# Mutating a minibinder against a STAS/SEC14 domain-containing protein

The target, a STAS/SEC14 domain-containing protein from Pseudomonadota: MPKNEIAEIIFKETTTANDLFCQFDDQNGVLLLDVKKPFTEEDFETIAAIIDPYFASRGELKGVILHAKKFPYWNGHANRQQYLNFARNNHFKFRKAAFSMDGFFIKIIARIARGRVHPEIKLFKYDQIAKAQSWILFK

The starting binder, 90 residues long: DDDEDRRQALAAAEILLIAAETRGNPRVEARLRAYLRSGGEAEPAPLPPDRITFEIDGETIDVSGAQLSPYQRRFVALLRDVYQELRRSQ

This is the structural model for those sequences.
């Protein structure tokens, strides 16, 4: 099958309650993290509970999409450490990482980080979740 | 504002530190940790007003045409130092 065909869009931006911070396509191993407010420790535990069993049984996830209005999304020092520790412990579990967000610093970080972390990195605009998903699945 | 730019710059530097730690580059790690200890306040070398470009592993990073805030300028100076250390490590 050609890998360049447009994939059916699995993830949707929610228009209601912000309880859906995380969506997982377990068939393809694609995780969407929708950062509407700073993640709590319980949120990171929920995300790990998705990633770890998949990685243990199926191996590397195809990708993660970090969708956020701006970089960064932590609030205070302790929350920053939770995000950083999560990244340190999990970055090697993904083949691709899409950043669906706008901003000056993320443009630079994405360019510098390319080839320096395990996942292939690509920046997409905030409104480009579908393009990010297609990139993860078919390129 | 300055507080938001500082917060974003420190967050960006922490991400770069993770990358440096993964690759095992102690000189880059040391530079990033010094920047973080200073709270993004380290005094950088003056930057040209028009164009700021770096080449890292054959990739060109071009921060051109932007009017940089003080914390943005300090962060770009950090990038220059990191780039120089990466060149030495090759």
């Amino acid at each position: 099958m050609p890998k360049n065909e447009i994939a059916e869009i699995i993830f949707k931006e929610t228009t209601t309650a912000n309880d859906l911070f995380c969506q997982f396509d377990d068939q393809n191993g694609v995780l969407l993290l929708d950062v509407k407010k700073p993640f709590t420790e319980e949120d990171f535990e929920t995300i790990a509970a998705i990633i770890d069993p998949y990685f243990a049984s199926r191996g590397e996830l195809k990708g993660v999409i970090l969708h956020a209005k701006k970089f960064p999304y932590w609030n205070g020092h302790a929350n920053r450490q939770q995000y950083l520790n999560f990244a340190r412990n999990n970055h090697f579990k993904f083949r691709k990482a899409a950043f669906s967000m706008d901003g000056f610093f993320i443009k630079i970080i994405a360019r510098i980080a390319r080839g320096r972390v395990h996942p292939e990195i690509k920046l997409f605009k905030y409104d480009q979740i579908a393009k990010a998903q297609s990139w993860i699945l078919f390129k | 504002d300055d507080d938001e730019d500082r917060r974003q710059a420190l967050a960006a530097a922490e991400i770069l530190l993770i990358a440096a730690e993964t690759r095992g580059n102690p000189r880059v790690e040391a530079r990033l940790r010094a920047y973080l200890r200073s709270g993004g306040e380290a005094e950088p070398a003056p930057l040209p007003p028009d164009r700021i470009t770096f080449e890292i592993d054959g990739e060109t990073i071009d921060v051109s045409g932007a009017q940089l805030s003080p914390y943005q300028r300090r962060f770009v100076a950090l990038l220059r130092d990191v780039y120089q250390e990466l060149r030495r490590s090759q």

The starting binder lays its first helix across a hydrophobic patch that includes the target's Phe71, Trp74, Leu84 and Ile109. Its strands and third helix cover the target helix bearing Phe104, Phe105, Ile108 and Ile112. Basic target residues, including Lys70, Arg80, Arg88, Arg114 and Arg116, border the site.

Every structure and outcome here comes from computation, and none was measured. Each step mutates the baseline, meaning the best design so far, and is compared with it.

## Thr22→His and Gly65→Val

Would Thr22→His with Gly65→Val change how the binder holds the target? Yes, it is predicted to bind more strongly, and the pair enters the baseline.

Thr22, in the first helix, only grazes the target's His91 and Arg116, and His22 makes no lasting contact in this model. Loop position 65 has none before or after. The contacts leave the gain unexplained, and neither mutation can be credited alone.

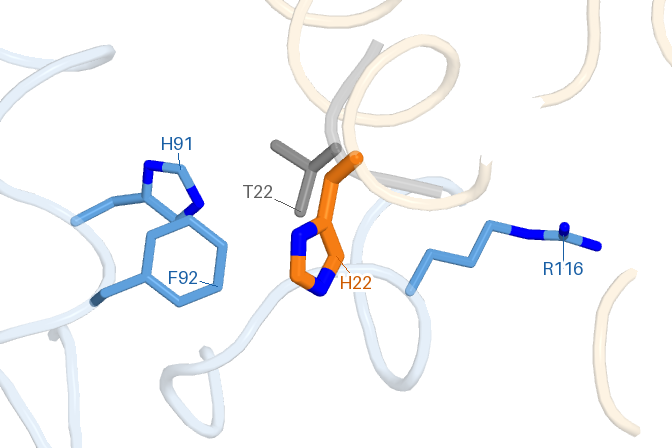
Thr22→His near the target's His91, Phe92 and Arg116, with the old side chain gray, the new one orange and target residues blue. In every panel, a dashed line is a polar contact in that particular model; only those that persist from model to model count as bonds in the text.

## Glu4→Asp and Asp5→Ser

Suppose Glu4→Asp and Asp5→Ser are swapped in together: is that an upgrade? No, the prediction is more of a wash, and the baseline stays.

At the start of the first helix, Asp4 forms a salt bridge with the target's Lys70, which Glu4 only brushes. Position 5 skims the target's Phe105 either way. A salt bridge at the edge, competing with water, may add little.

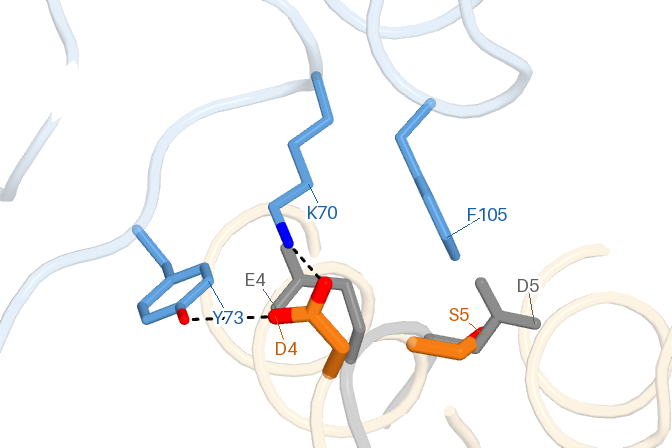
Glu4→Asp and Asp5→Ser near the target's Lys70, Tyr73 and Phe105, with the old binder laid onto the new pose.

## Leu79→Glu

Does Leu79→Glu give the target a stronger partner? No, a weaker one is predicted, so leucine stays.

Leu79, in the third helix, rests on the target's Ile108. Glutamate keeps that contact, reaches the target's Ile112 and pairs with its Arg111, but the binder's Asp57 and Glu59 lose their salt bridges. Placing a charge against isoleucines probably costs more than the new pairing returns.

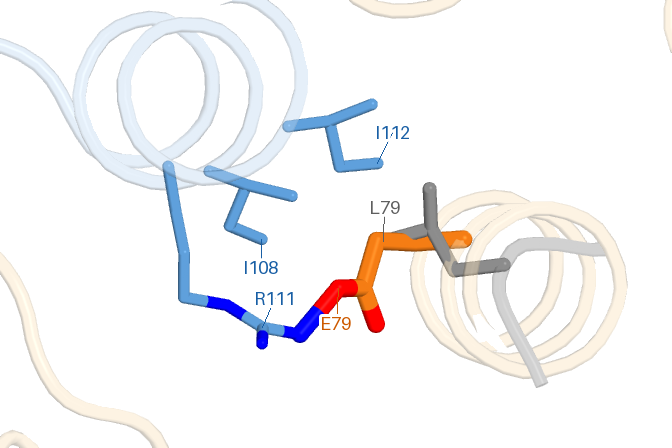
Leu79→Glu beside the target's Ile108, Arg111 and Ile112.

## Ile15→Lys

At a best estimate, does Ile15→Lys strengthen, weaken or preserve binding? It weakens binding, by this estimate, and is dropped.

From the first helix, Ile15 nestles against the target's Phe71 and Ile109. Lysine keeps only Phe71. Its charged tip is likely a poor match for this oily patch, where little can replace the water it sheds.

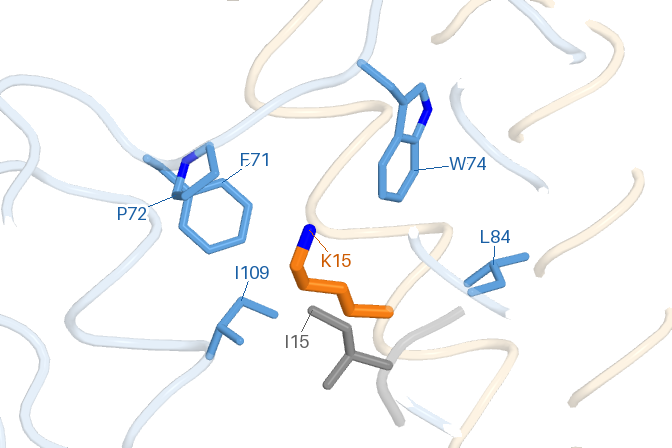
Ile15→Lys among the target's Phe71, Pro72, Trp74, Leu84 and Ile109.

## Leu68→Phe

Would Leu68→Phe leave the binder binding any differently? Yes, far more weakly in the prediction, so the baseline is unchanged.

Both side chains at this loop position lean on the target's Phe104. Elsewhere, the binder gains some packing, while its Glu59 loses a salt bridge to the target's Arg114. The rigid ring may fit awkwardly, but the contacts do not explain so large a drop.

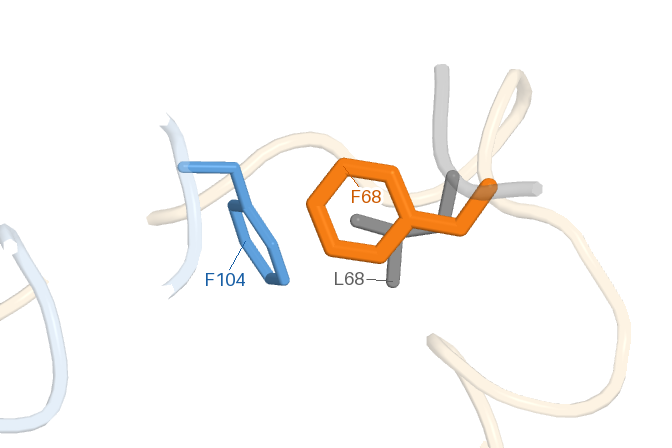
Leu68→Phe next to the target's Phe104.

## Leu79→Met

Would swapping in Leu79→Met be an upgrade? No, predicted binding is about level, and leucine is retained.

Methionine keeps this third-helix position on the target's Ile108 and extends to its Ile112. Taken with the glutamate result, this suggests that staying nonpolar matters more here than extra reach.

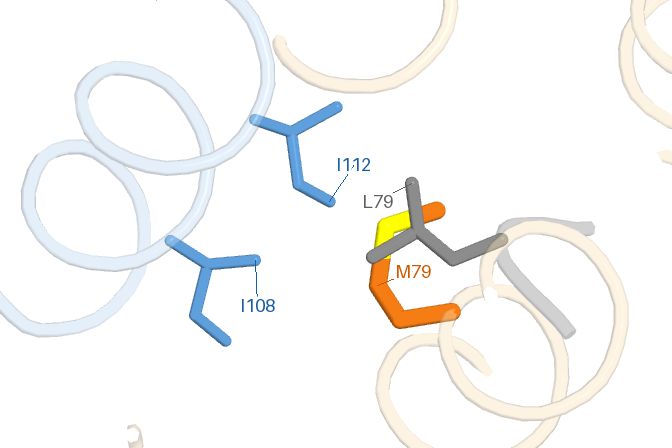
Leu79→Met beside the target's Ile108 and Ile112.

## Phe75→Leu

Does the target get a stronger partner from Phe75→Leu? No, the model gives it a weaker one, and phenylalanine stays.

Phe75, in the third helix, spans the target's Phe105 and Ile108, whereas leucine reaches only Phe105. The binder's Gln8 and Ala9 also slip off that target ring. The larger side chain seems to fill space that supports packing by both helices.

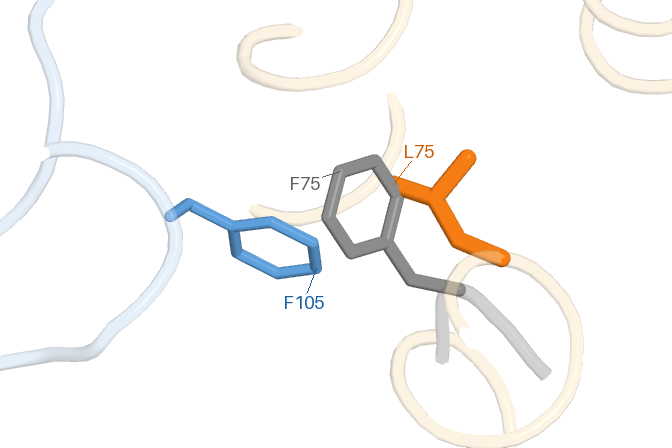
Phe75→Leu at the target's Phe105, with the old binder laid onto the new pose.

## Ile15→Phe

Is Ile15→Phe expected to strengthen, weaken or preserve binding? The estimate is that it strengthens binding, and Phe15 joins the baseline.

The ring keeps isoleucine's contacts with the target's Phe71 and Ile109 and adds its Phe99 and Ala113. The pocket apparently has room that isoleucine leaves empty. Lysine is long too, so the benefit probably depends on the added bulk being hydrophobic.

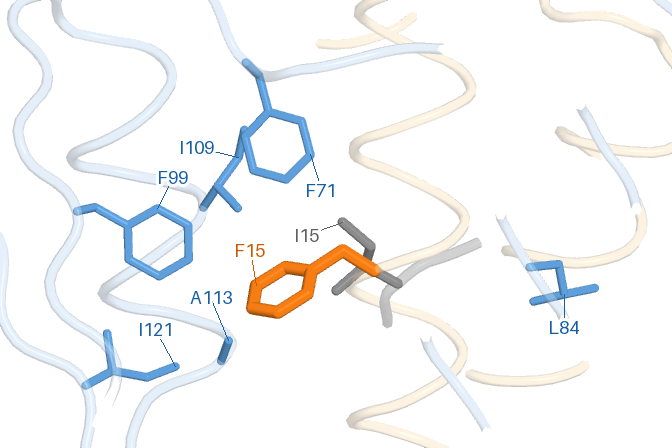
Ile15→Phe among the target's Phe71, Leu84, Phe99, Ile109, Ala113 and Ile121.

## Gln8→Met

Would Gln8→Met make any difference to binding? Yes, the computed binding is stronger, and the mutation is carried forward.

In the baseline, this first-helix glutamine lies against the target's Lys70 and Phe71. Methionine keeps both and restores a contact with the target's Phe105 that disappeared in the previous step. A flexible, nonpolar chain plausibly suits these rings better than a polar amide.

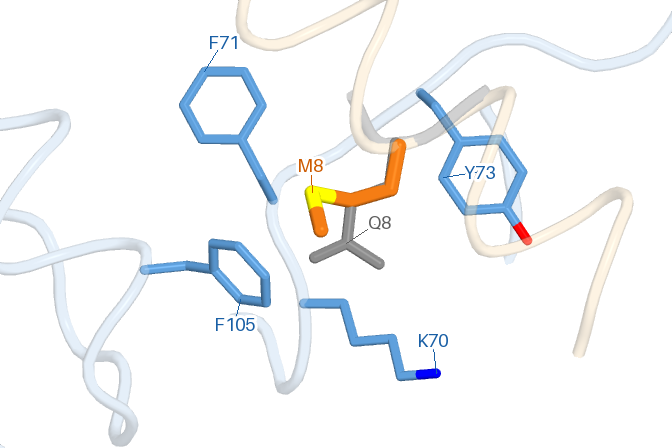
Gln8→Met near the target's Lys70, Phe71, Tyr73 and Phe105.

## Gln72→Lys

Suppose Gln72→Lys goes in: does binding improve? No, it is predicted to be much the same, so glutamine remains.

Either residue lies against the target's Phe105 from the third helix, and lysine forms no salt bridge. The contact may rely on the carbon stem they share, leaving the tip relatively free to vary.

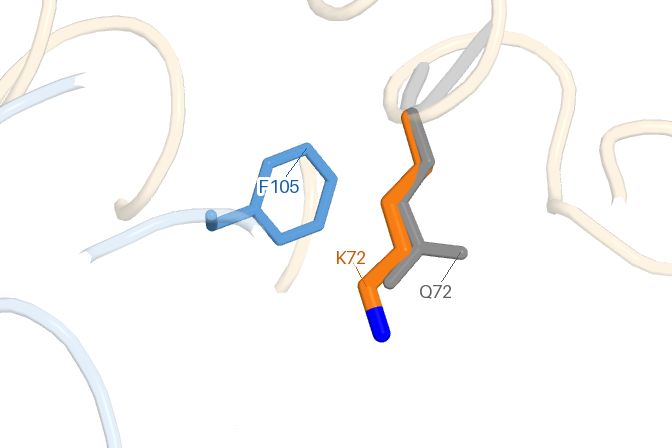
Gln72→Lys beside the target's Phe105.

## His22→Ile

Does His22→Ile make the binder a stronger partner? No, it is predicted to make a much weaker one, and histidine is kept.

In the current baseline, His22 sits against the target's His91, Arg116 and Val117. Isoleucine retains only His91, and along the same helix the binder's Phe15 loses the target's Ile109. A flat, polar ring may fit here better than a branched side chain, as threonine's faint contacts also suggest.

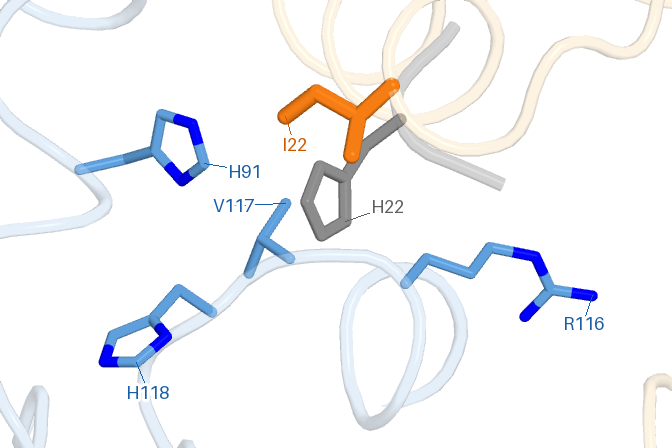
His22→Ile near the target's His91, Arg116, Val117 and His118.

## Glu59→Met

What is the best estimate for Glu59→Met: stronger, weaker or unchanged binding? Far weaker, by this estimate, so the mutation is discarded.

Glu59, on the second strand, now forms a salt bridge with the target's Lys107. Methionine lies against the target's Arg111 and Arg114 instead. Nonpolar packing appears a poor substitute for a negative charge along this basic edge.

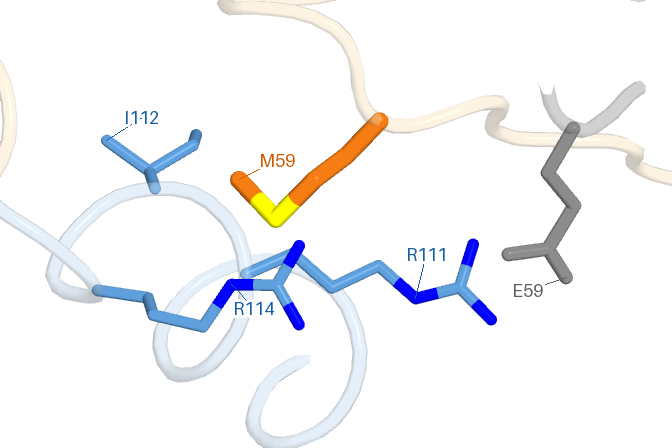
Glu59→Met near the target's Arg111, Ile112 and Arg114, with the old binder laid onto the new pose.

## Ile18→Val

Would the binder hold the target any differently with Ile18→Val? Yes, more tightly according to the prediction, and Val18 enters the baseline.

Both residues meet the target's Ala87, Arg88 and His91. With valine, the binder's Met8 also reaches the target's Tyr73, and its Glu14 reaches the target's Tyr83. Trimming one carbon may let the first helix settle more snugly.

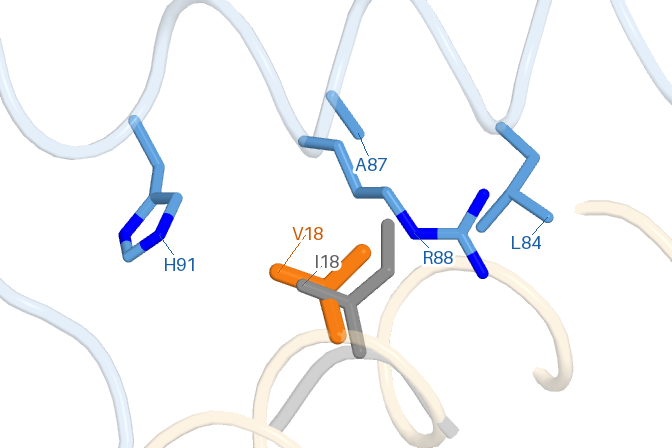
Ile18→Val against the target's Leu84, Ala87, Arg88 and His91.

## Leu36→Arg

Is Leu36→Arg an upgrade for binding? No, it is a steep predicted downgrade, and leucine stays.

Leu36, in the second helix, hydrogen-bonds through its backbone to the target's Arg80. Arginine loses that bond and sets its own positive charge beside the target residue. Several first-helix contacts disappear too. The lost bond and charge repulsion probably both contribute.

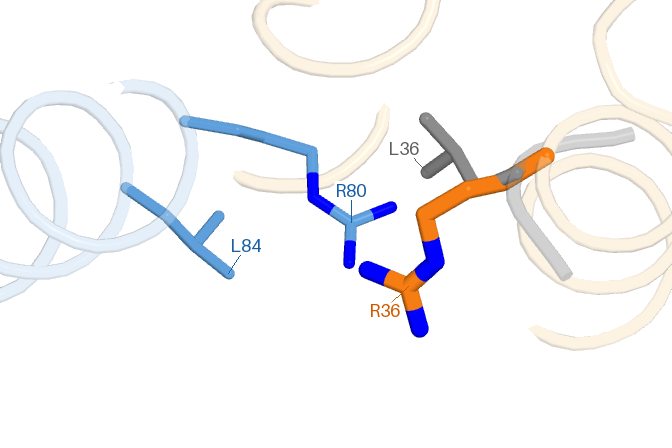
Leu36→Arg near the target's Arg80 and Leu84.

## Glu4→Leu

Does Glu4→Leu offer the target a stronger partner? No, the modelled partner is far weaker, so glutamate remains.

By now, Glu4 forms a salt bridge with the target's Lys70 and a hydrogen bond with its Tyr73. Leucine touches both but can make neither bond. Since aspartate was tolerated alongside Ser5, an acidic group may matter more than its exact reach, at least once these bonds are in place.

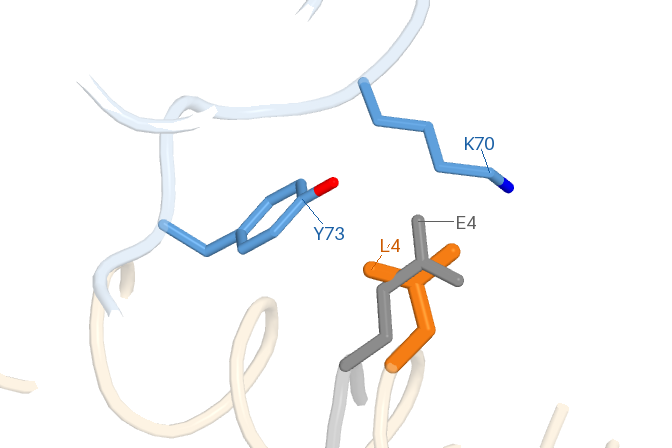
Glu4→Leu beside the target's Lys70 and Tyr73.

## Glu41→Leu

Should Glu41→Leu be expected to strengthen, weaken or preserve binding? Weaken it, by this estimate, and the baseline holds.

Neither residue at this loop position stays in contact with the target, though the binder's third helix loses some packing on the target's Phe105 and Arg111. The effect is presumably indirect, and the contacts do not reveal its cause.

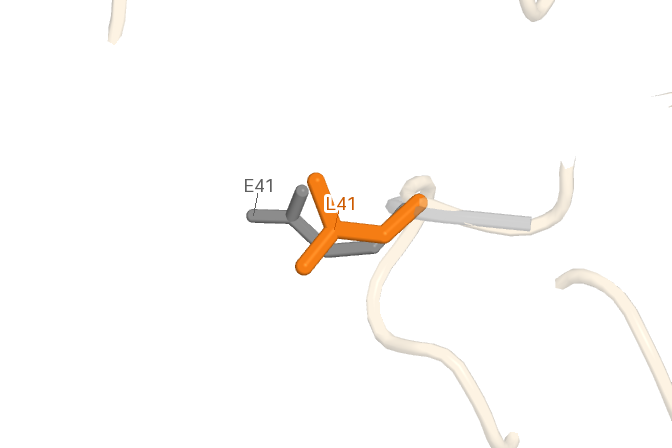
Glu41→Leu, with no target residue close enough to be drawn.

## Ala34→Arg

Would Ala34→Arg alter the binder's hold on the target? No, essentially no difference is predicted, and alanine is kept.

This second-helix position makes no lasting target contact with either side chain. The added charge probably sits in solvent, where it has little effect on the interface.

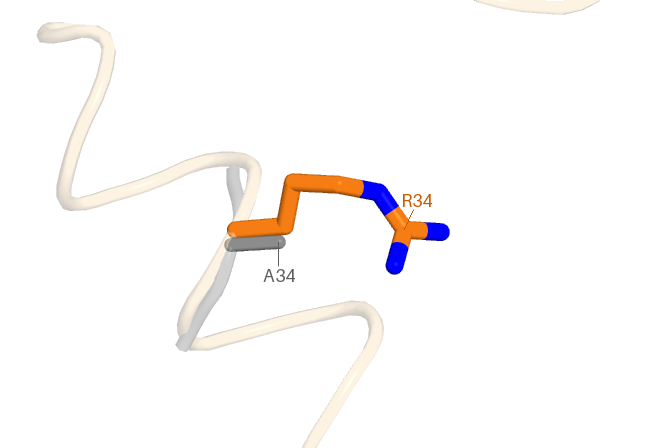
Ala34→Arg, with no target residue near enough to appear.

## Glu59→Tyr

Suppose Glu59→Tyr is swapped in: is that an upgrade? No, the prediction is a large downgrade, and glutamate stays.

Like methionine, tyrosine gives up the strand's salt bridge to the target's Lys107 and rests on its Arg111 and Arg114. The binder's Phe15 also loses the target's Phe71. Such different neutral replacements faring alike points to the missing charge as the likely cause.

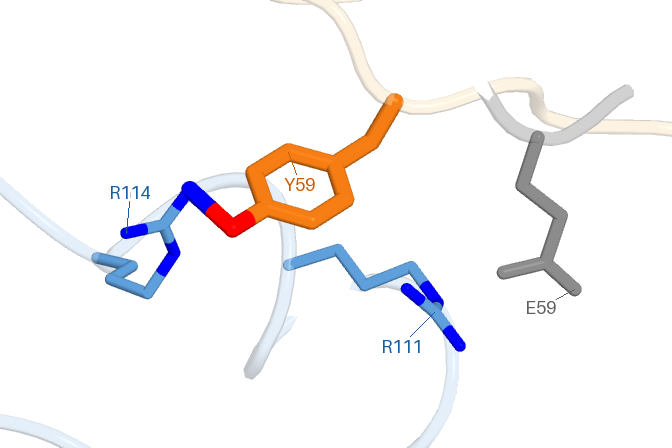
Glu59→Tyr near the target's Arg111 and Arg114, with the old binder laid onto the new pose.

## Leu36→Pro

Does Leu36→Pro give the target a stronger partner? No, a far weaker one is predicted, so it is not adopted.

Proline touches the target's Arg80, but the backbone hydrogen bond is gone. Its ring restricts the backbone and may distort the second helix. Arginine loses the same bond, which suggests that backbone placement matters here even without charge repulsion.

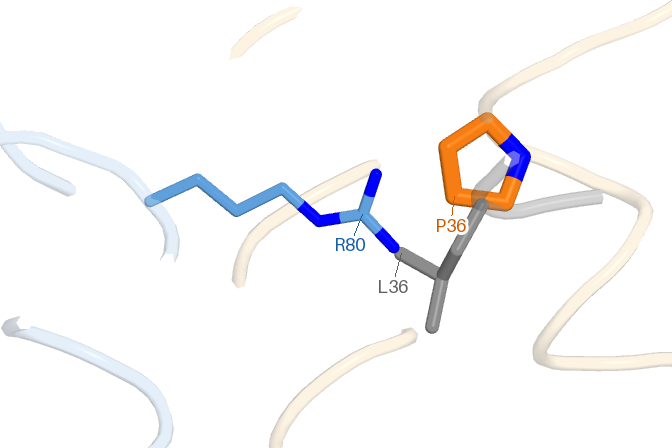
Leu36→Pro beside the target's Arg80.

## The resulting design

The best design carries Gln8→Met, Ile15→Phe, Ile18→Val, Thr22→His and Gly65→Val. It is predicted to bind far better than the starting binder, with a confidently modelled interface.

Its sequence: DDDEDRRMALAAAEFLLVAAEHRGNPRVEARLRAYLRSGGEAEPAPLPPDRITFEIDGETIDVSVAQLSPYQRRFVALLRDVYQELRRSQ

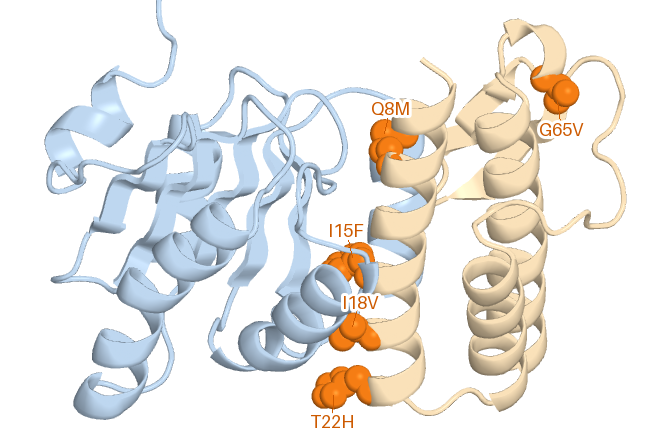
The whole final complex, with the target pale blue, the binder pale orange and the side chains that differ from the start as orange spheres.

## What this target wants from a binder

The predictions favor a well-fitted hydrophobic center. On the binder's first helix, that means an aromatic ring at 15 reaching the target's Phe99, methionine at 8 against its aromatic rings, a compact valine at 18 and histidine rather than isoleucine at 22. On the third helix, they favor phenylalanine at 75 and leucine or methionine at 79, covering the target's Phe105 and Ile108.

Around the rim, the predictions favor acidic side chains at binder positions 4 and 59, facing the target's lysines, and leucine at 36 with its backbone bonded to the target's Arg80. They argue against charges at 15 or 79, hydrophobic replacements for the acids at 4, 41 or 59, phenylalanine at 68, and arginine or proline at 36.